One phenylalanine gives this site much of its character: it lies in a greasy patch with two methionines and a valine, while acidic and basic side chains crowd around it. It belongs to a putative nucleic-acid-binding protein from Archaea that contains a PIN domain, a fold often found in RNA-cutting enzymes. The binder is a nanobody, a single antibody domain that reaches its target mainly through three loops, CDR1 to CDR3.

Target sequence: MSAFFDVNVFMDVLERRRGWKASLAVVQLVRNGKIEGYVSALTPPIIYFLRARYTDENRAREDARRILREFRIVPLTEEIILNSYEESRIDDFEDCIQFHSALSTAEVLITRNIKDFEAVKDEIAVMTPEEFLTERRERF

Starting nanobody sequence: QVQLQESGGGLVQPGGSLRLSCAASGDVSSIRKMGWYRQSPGKQRELVATIARSGVTHHVYSVKGRFTISRENAKNAWYLQMNSLKPEDTGVYYCHAVLKRLGSSWGQGTQVTVSS

The phenylalanine is F132 of the target. Residues are numbered sequentially along each chain, so the nanobody numbers do not follow an antibody scheme. Every structure and every binding outcome here comes from a structure prediction model, not from an experiment.

In the starting model, nanobody L102 (CDR3) packs against F132 and its greasy neighbours M1, V108 and M127. CDR2 lies along target residues such as E79, H100 and L103, and CDR1 reaches the stretch from K121 to A125. Each variant below carries one or two swaps and is compared with the reference, the best design so far. A variant predicted to bind better becomes the new reference; otherwise its swaps are dropped.

Variant 1: position 32

R32 sits in CDR1 of the nanobody. In the reference, which is the starting design, its side chain hydrogen-bonds to the backbone of target K121 and packs on D122, E123, I124 and A125. Can you tell me whether R to H at position 32 is predicted to improve or worsen binding to the target?

Result: It is predicted to worsen it, by a large margin, so R32 stays. The model finds no clear placement for this variant, which leaves no new contacts to read. The old contacts alone do not explain so large a drop.

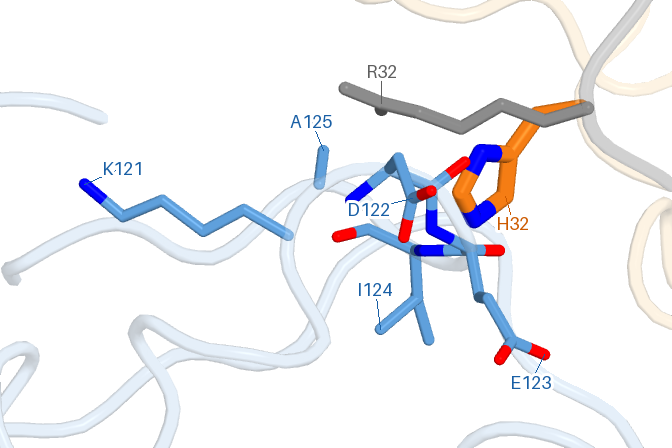
R to H at position 32, laid onto the earlier design's pose, with the old side chain gray, the new one orange and target residues K121, D122, E123, I124 and A125 blue. Only one of the repeated predictions is pictured each time, with dashes for its possible hydrogen bonds; a bond that most other predictions lack is treated as absent in the text.

Variant 2: positions 50 and 57

Two CDR2 threonines change together: T to Q at position 50 and T to R at position 57. T50 only grazes target L103 and S104, and T57 has equally light contact with E79 and N83. Comment on whether this pair is predicted to favour or disfavour binding to the target.

Result: It is predicted to disfavour binding strongly, and the reference is unchanged. Both new side chains are bulkier than threonine, so crowding is a possible cause. With no reliable pose, neither swap can be singled out.

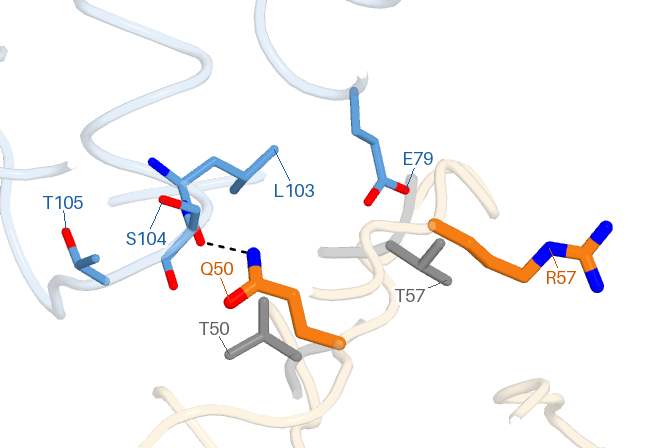
T to Q at position 50 and T to R at position 57, with target residues E79, L103, S104 and T105.

Variant 3: positions 59 and 102

Here H to N at position 59 joins L to D at position 102. H59, in CDR2, hydrogen-bonds to target E79 through both its backbone and its side chain. L102, in CDR3, packs on M1, V108, M127, F132 and E135. Would this double variant be preferred over the reference for engaging the target, according to the model?

Result: No, the reference is predicted to bind much better. The variant's pose is too uncertain to show what replaces the old contacts. A charged aspartate is probably a poor match for the greasy patch that held L102, but the swap at 59 may also contribute.

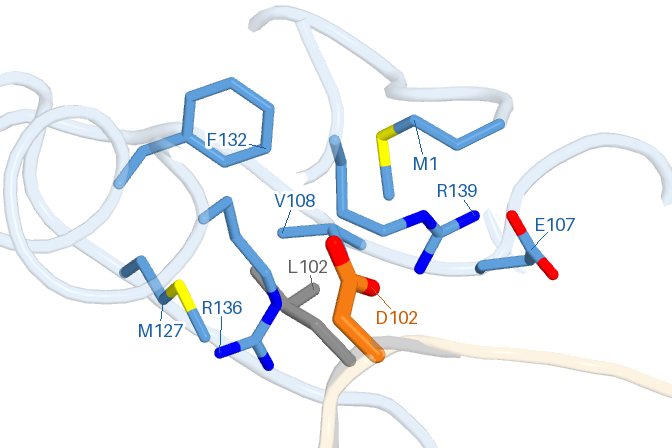
L to D at position 102, with target residues M1, E107, V108, M127, F132, R136 and R139.

Variant 4: positions 54 and 98

The swaps are S to R at position 54 in CDR2 and V to H at position 98 in CDR3. S54 hydrogen-bonds to target E123, while V98 packs on E107. Can you tell me whether the pair is predicted to improve or worsen binding to the target?

Result: It is predicted to worsen it greatly, and both original residues are kept. Charge alone would not forecast this, since arginine could in principle suit a site beside E123. The model gives no dependable pose, so the cause stays open.

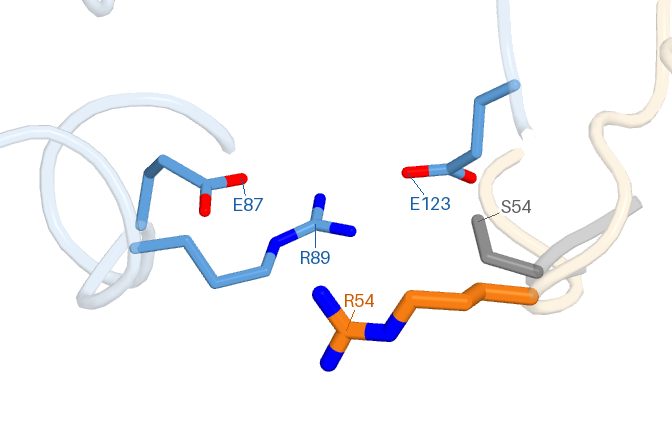
S to R at position 54, with target residues E87, R89 and E123.

Variant 5: positions 56 and 102

V to I at position 56 is paired with L to K at position 102. V56, in CDR2, packs on target H100 and L103. L102 still fills the patch made by M1, V108, M127, F132 and E135. Comment on whether the two swaps together are predicted to favour or disfavour binding to the target.

Result: They are predicted to disfavour it plainly, so neither is carried forward. No trustworthy contacts emerge for the new residues. The lysine is the likelier problem, since it sets a charge against a largely greasy surface, but this pair alone cannot prove that.

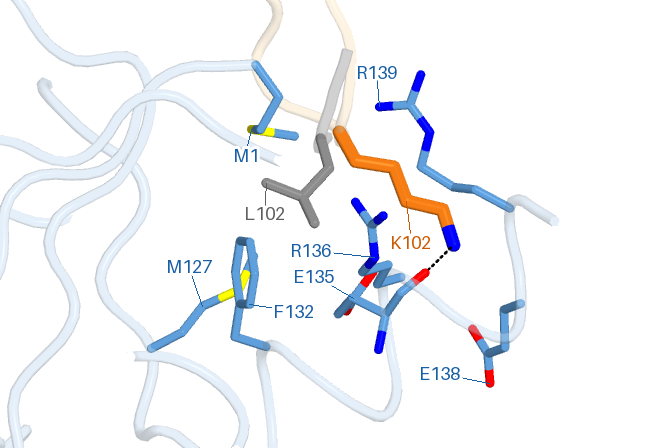
L to K at position 102, with target residues M1, M127, F132, E135, R136, E138 and R139.

Variant 6: position 56

Now V to I at position 56 is made alone, with L102 left in place. The valine packs on target H100 and L103. Would this variant be preferred over the reference for engaging the target, according to the model?

Result: Yes, it is predicted to bind better, and I56 joins the reference. The isoleucine packs on the same two residues, H100 and L103. Its slightly larger greasy side chain may fill the space there more fully. Because this swap helps alone, the loss in the previous variant appears to come from the lysine at 102.

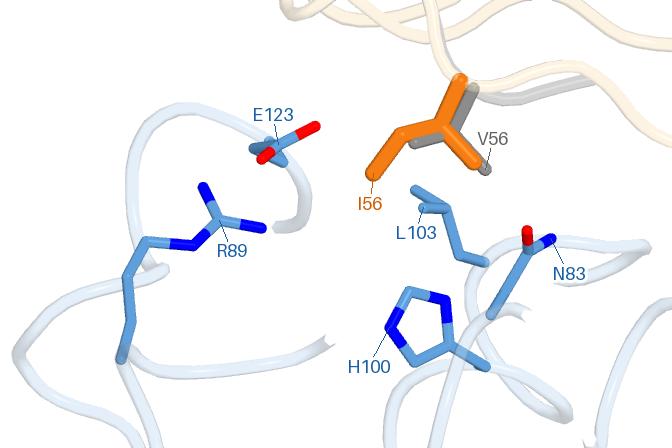
V to I at position 56, with target residues N83, R89, H100, L103 and E123.

Variant 7: positions 57 and 103

The reference now carries I56. To it are added T to H at position 57 in CDR2 and G to R at position 103 in CDR3. T57 makes only slight contact with target E79 and N83, and G103 does little more with M1, E107 and F140. Can you tell me whether the pair is predicted to improve or worsen binding to the target?

Result: It is predicted to improve it, and both swaps are carried forward. The backbone of H57 now hydrogen-bonds to N83, while R103 only skims R139. Nearby, H58 trades its hydrogen bond with E79 for one with T77, and R32 loses its bond to the backbone of K121. With contacts both gained and lost, the credit cannot be assigned to either swap.

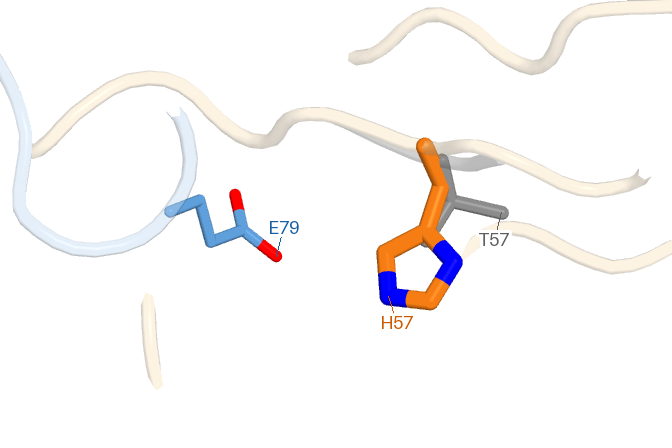
T to H at position 57, with target residue E79.

Variant 8: position 96

H96 sits in CDR3, where it hydrogen-bonds to target E107 and packs on it. The swap is H to F at position 96. Comment on whether it is predicted to favour or disfavour binding to the target.

Result: It is predicted to disfavour binding strongly, so H96 stays. F96 settles into no lasting contact with the target, and several CDR2 contacts, including the bond from H57 to N83, vanish too. Phenylalanine is aromatic like histidine, but its side chain cannot hydrogen-bond to E107, which probably matters here.

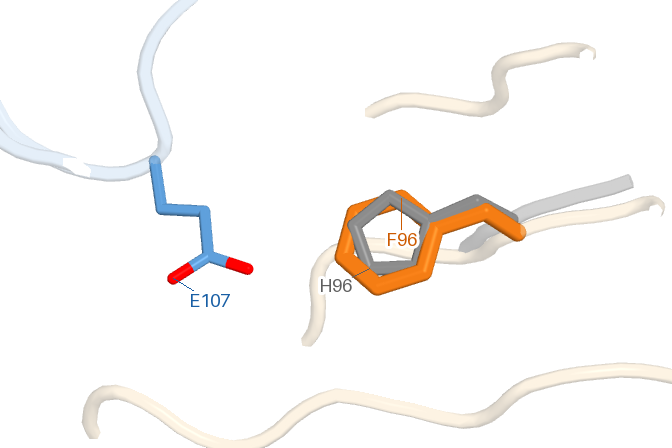
H to F at position 96, with target residue E107.

Variant 9: positions 32 and 58

R to S at position 32 in CDR1 is combined with H to Y at position 58 in CDR2. In the reference, R32 packs on target E123, I124 and A125. H58 hydrogen-bonds to T77 and packs on T77, I80 and S104. Would this double variant be preferred over the reference for engaging the target, according to the model?

Result: Yes, it is predicted to bind better, and both swaps enter the reference. Y58 packs on E79, I80, L103 and S104 and hydrogen-bonds to N83 and H100, while S32 hardly meets the target. Elsewhere, R53 now bonds to the backbone of D122 and R101 forms a salt bridge with E138, though H57 loses its bond to N83. Tyrosine's larger ring and its hydroxyl group plausibly help, but the two swaps were not separated.

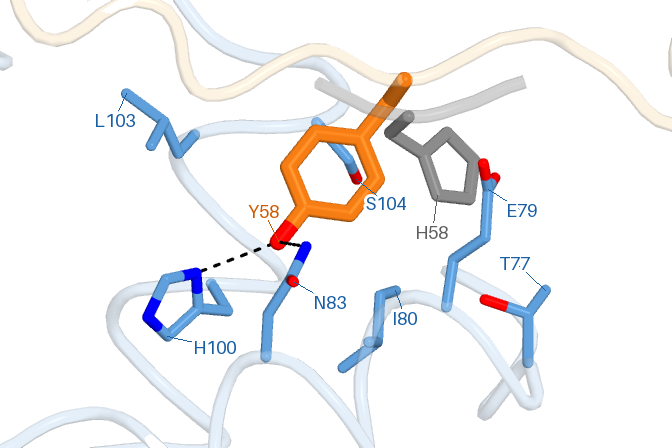
H to Y at position 58, with target residues T77, E79, I80, N83, H100, L103 and S104.

Variant 10: positions 33 and 56

The reference now holds S32, I56, H57, Y58 and R103. The new swaps are K to T at position 33 in CDR1 and I to D at position 56 in CDR2. K33 hydrogen-bonds through its side chain to the backbone of target L103 and A106, and I56 packs on H100 and L103. Can you tell me whether the pair is predicted to improve or worsen binding to the target?

Result: It is predicted to worsen it by a wide margin, and both residues revert. The model cannot place the variant with confidence. Threonine is too short to stand in fully for lysine, and aspartate brings a charge to a spot that held a greasy side chain; either could be to blame.

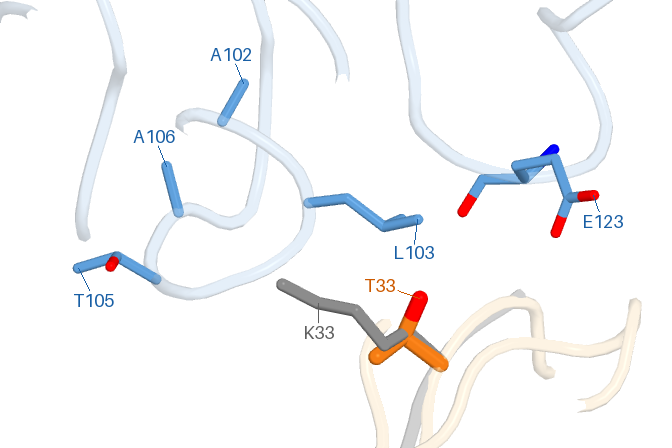
K to T at position 33, laid onto the earlier design's pose, with target residues A102, L103, T105, A106 and E123.

Variant 11: position 33

This time only K to Y at position 33 is made. The lysine's bonds to the backbone of target L103 and A106 are what is at stake. Comment on whether the swap is predicted to favour or disfavour binding to the target.

Result: It is predicted to disfavour binding strongly, and K33 is retained. Yet Y33 keeps both hydrogen bonds and also packs on L103, A106 and E107, so the contacts do not account for the drop. One possibility is the loss of lysine's positive charge near acidic residues such as E107.

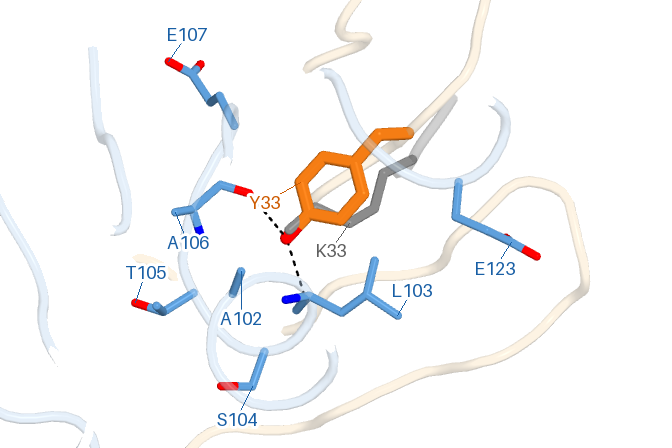
K to Y at position 33, with target residues A102, L103, S104, T105, A106, E107 and E123.

Variant 12: position 102

L to D at position 102 is now tested alone. In the reference, L102 packs on target M1, V108, M127, F132, E135 and R136. Would this variant be preferred over the reference for engaging the target, according to the model?

Result: No, the reference is predicted to bind better, by a plain margin. D102 gains a salt bridge with R136 but packs only on M1, leaving V108, M127 and F132 behind. I56 also loses its packing on H100 and L103. One new charge pair apparently does not repay the lost greasy contact.

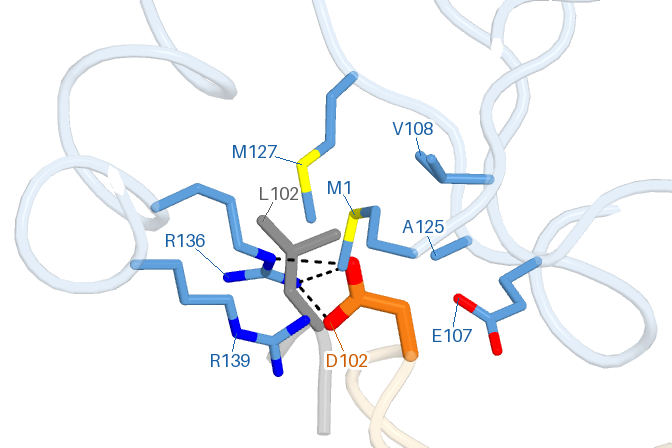
L to D at position 102, with target residues M1, E107, V108, A125, M127, R136 and R139.

Variant 13: positions 98 and 102

V to L at position 98 comes with L to V at position 102, both in CDR3. V98 packs on target E107, and L102 covers M1, V108, M127, F132, E135 and R136. Can you tell me whether this pair is predicted to improve or worsen binding to the target?

Result: It is predicted to worsen it, plainly rather than drastically, so both residues stay as they were. L98 still packs on E107. V102 keeps M1, V108 and M127 but no longer reaches F132, although its backbone gains a bond to R139. Valine's shorter side chain probably fills the patch less well, but L98 may share the blame.

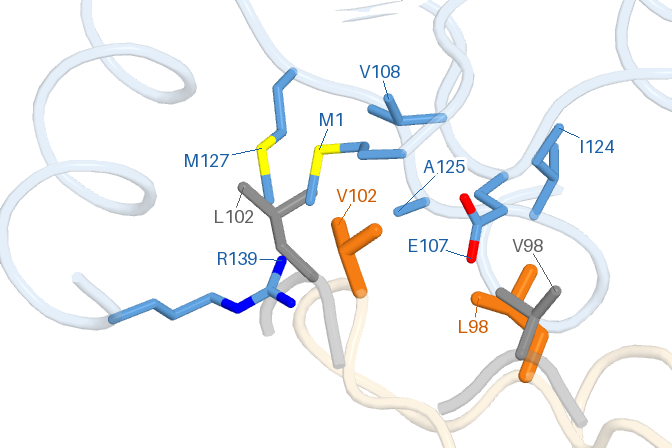
V to L at position 98 and L to V at position 102, with target residues M1, E107, V108, I124, A125, M127 and R139.

Variant 14: positions 33 and 101

The swaps are K to Q at position 33 in CDR1 and R to L at position 101 in CDR3. K33 bonds to the backbone of target L103 and A106. R101 packs on E135 and forms salt bridges with E135 and E138. Comment on whether the pair is predicted to favour or disfavour binding to the target.

Result: It is predicted to disfavour binding plainly, and the reference stands. Q33 keeps only the bond to A106, and L101 packs on E135 without any salt bridge. H96 also loses its hydrogen bond to E107. Removing two positive charges from an acidic neighbourhood is a likely cause, though the share of each is unknown.

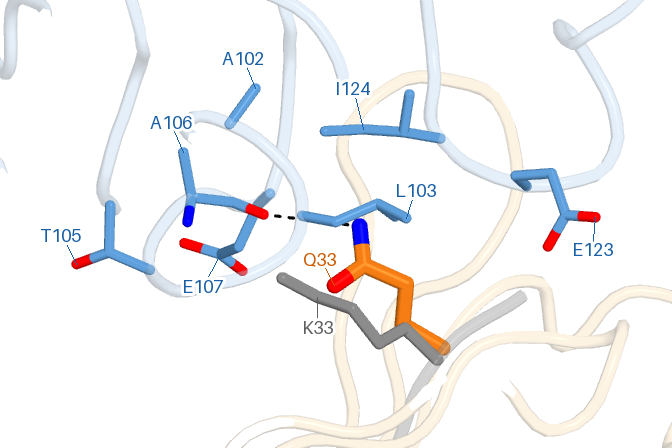
K to Q at position 33, with target residues A102, L103, T105, A106, E107, E123 and I124.

Variant 15: position 102

L to K at position 102 is tried by itself on the current reference. The leucine packs on target M1, V108, M127, F132, E135 and R136. Would this variant be preferred over the reference for engaging the target, according to the model?

Result: No, the reference is predicted to bind far better. K102 still packs on most of the patch, and its backbone bonds to R139, but its positive charge lies close to that arginine's. R101 also loses its salt bridge with E138. A charge set among greasy side chains and near a like charge is the probable fault.

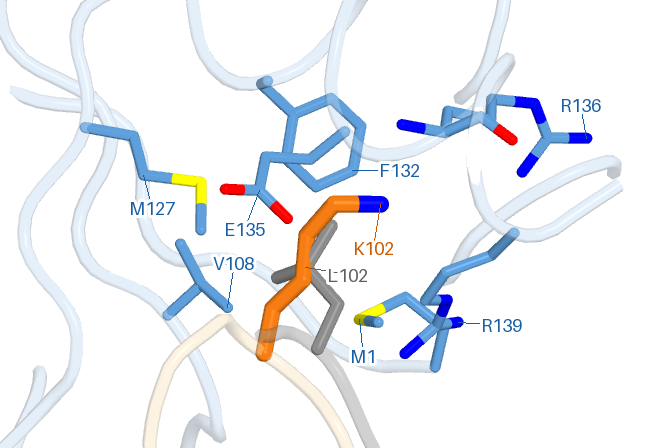
L to K at position 102, with target residues M1, V108, M127, F132, E135, R136 and R139.

The best design overall is therefore the reference reached with variant 9. It differs from the start by five swaps: R to S at 32, V to I at 56, T to H at 57, H to Y at 58 and G to R at 103. The model predicts that it binds far better than the starting design.

Final nanobody sequence: QVQLQESGGGLVQPGGSLRLSCAASGDVSSISKMGWYRQSPGKQRELVATIARSGIHYHVYSVKGRFTISRENAKNAWYLQMNSLKPEDTGVYYCHAVLKRLRSSWGQGTQVTVSS

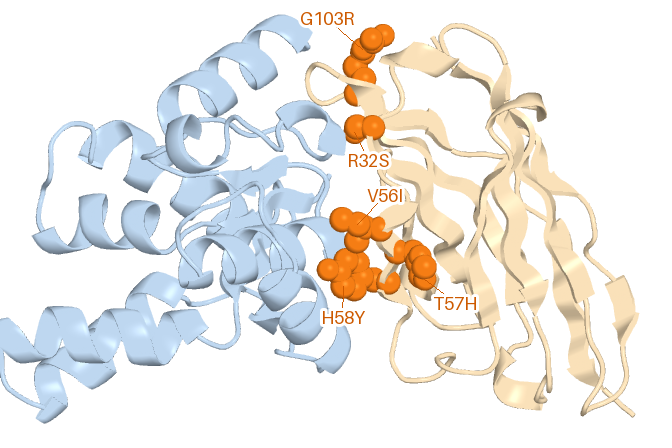
The whole final complex, with the target pale blue, the nanobody pale orange and the side chains that differ from the start shown as orange spheres.

What this target wants from a binder

The predictions favour a greasy side chain at position 102, facing target M1, V108, M127 and F132. Leucine is the best residue tried. Aspartate and lysine each lose when tested alone, even though aspartate finds a salt bridge. Valine also loses, but only alongside a change at 98.

Around that patch, the predictions favour side chains that answer the target's acids. H96 bonds to E107, and phenylalanine in its place does badly. R101 pairs with E135 and E138; its replacement by leucine fares worse, though K33 changed at the same time. Lysine is the safest choice at 33, since tyrosine alone loses heavily and threonine and glutamine lose in pairs.

In CDR2, isoleucine at 56 is favoured over valine against H100 and L103, and aspartate there is best avoided, with the caution that it was tried only in a pair. Tyrosine at 58 looks well suited to a surface offering both packing and hydrogen bonds, but its gain came together with serine at 32. S54, which bonds to E123, is worth keeping, as its one replacement failed in a pair.

The roles of 32, 57 and 103 are less settled. Histidine at 32 loses on the starting design, while serine is accepted later beside Y58. H57 and R103 arrived together, and neither has an obvious contact that explains the gain.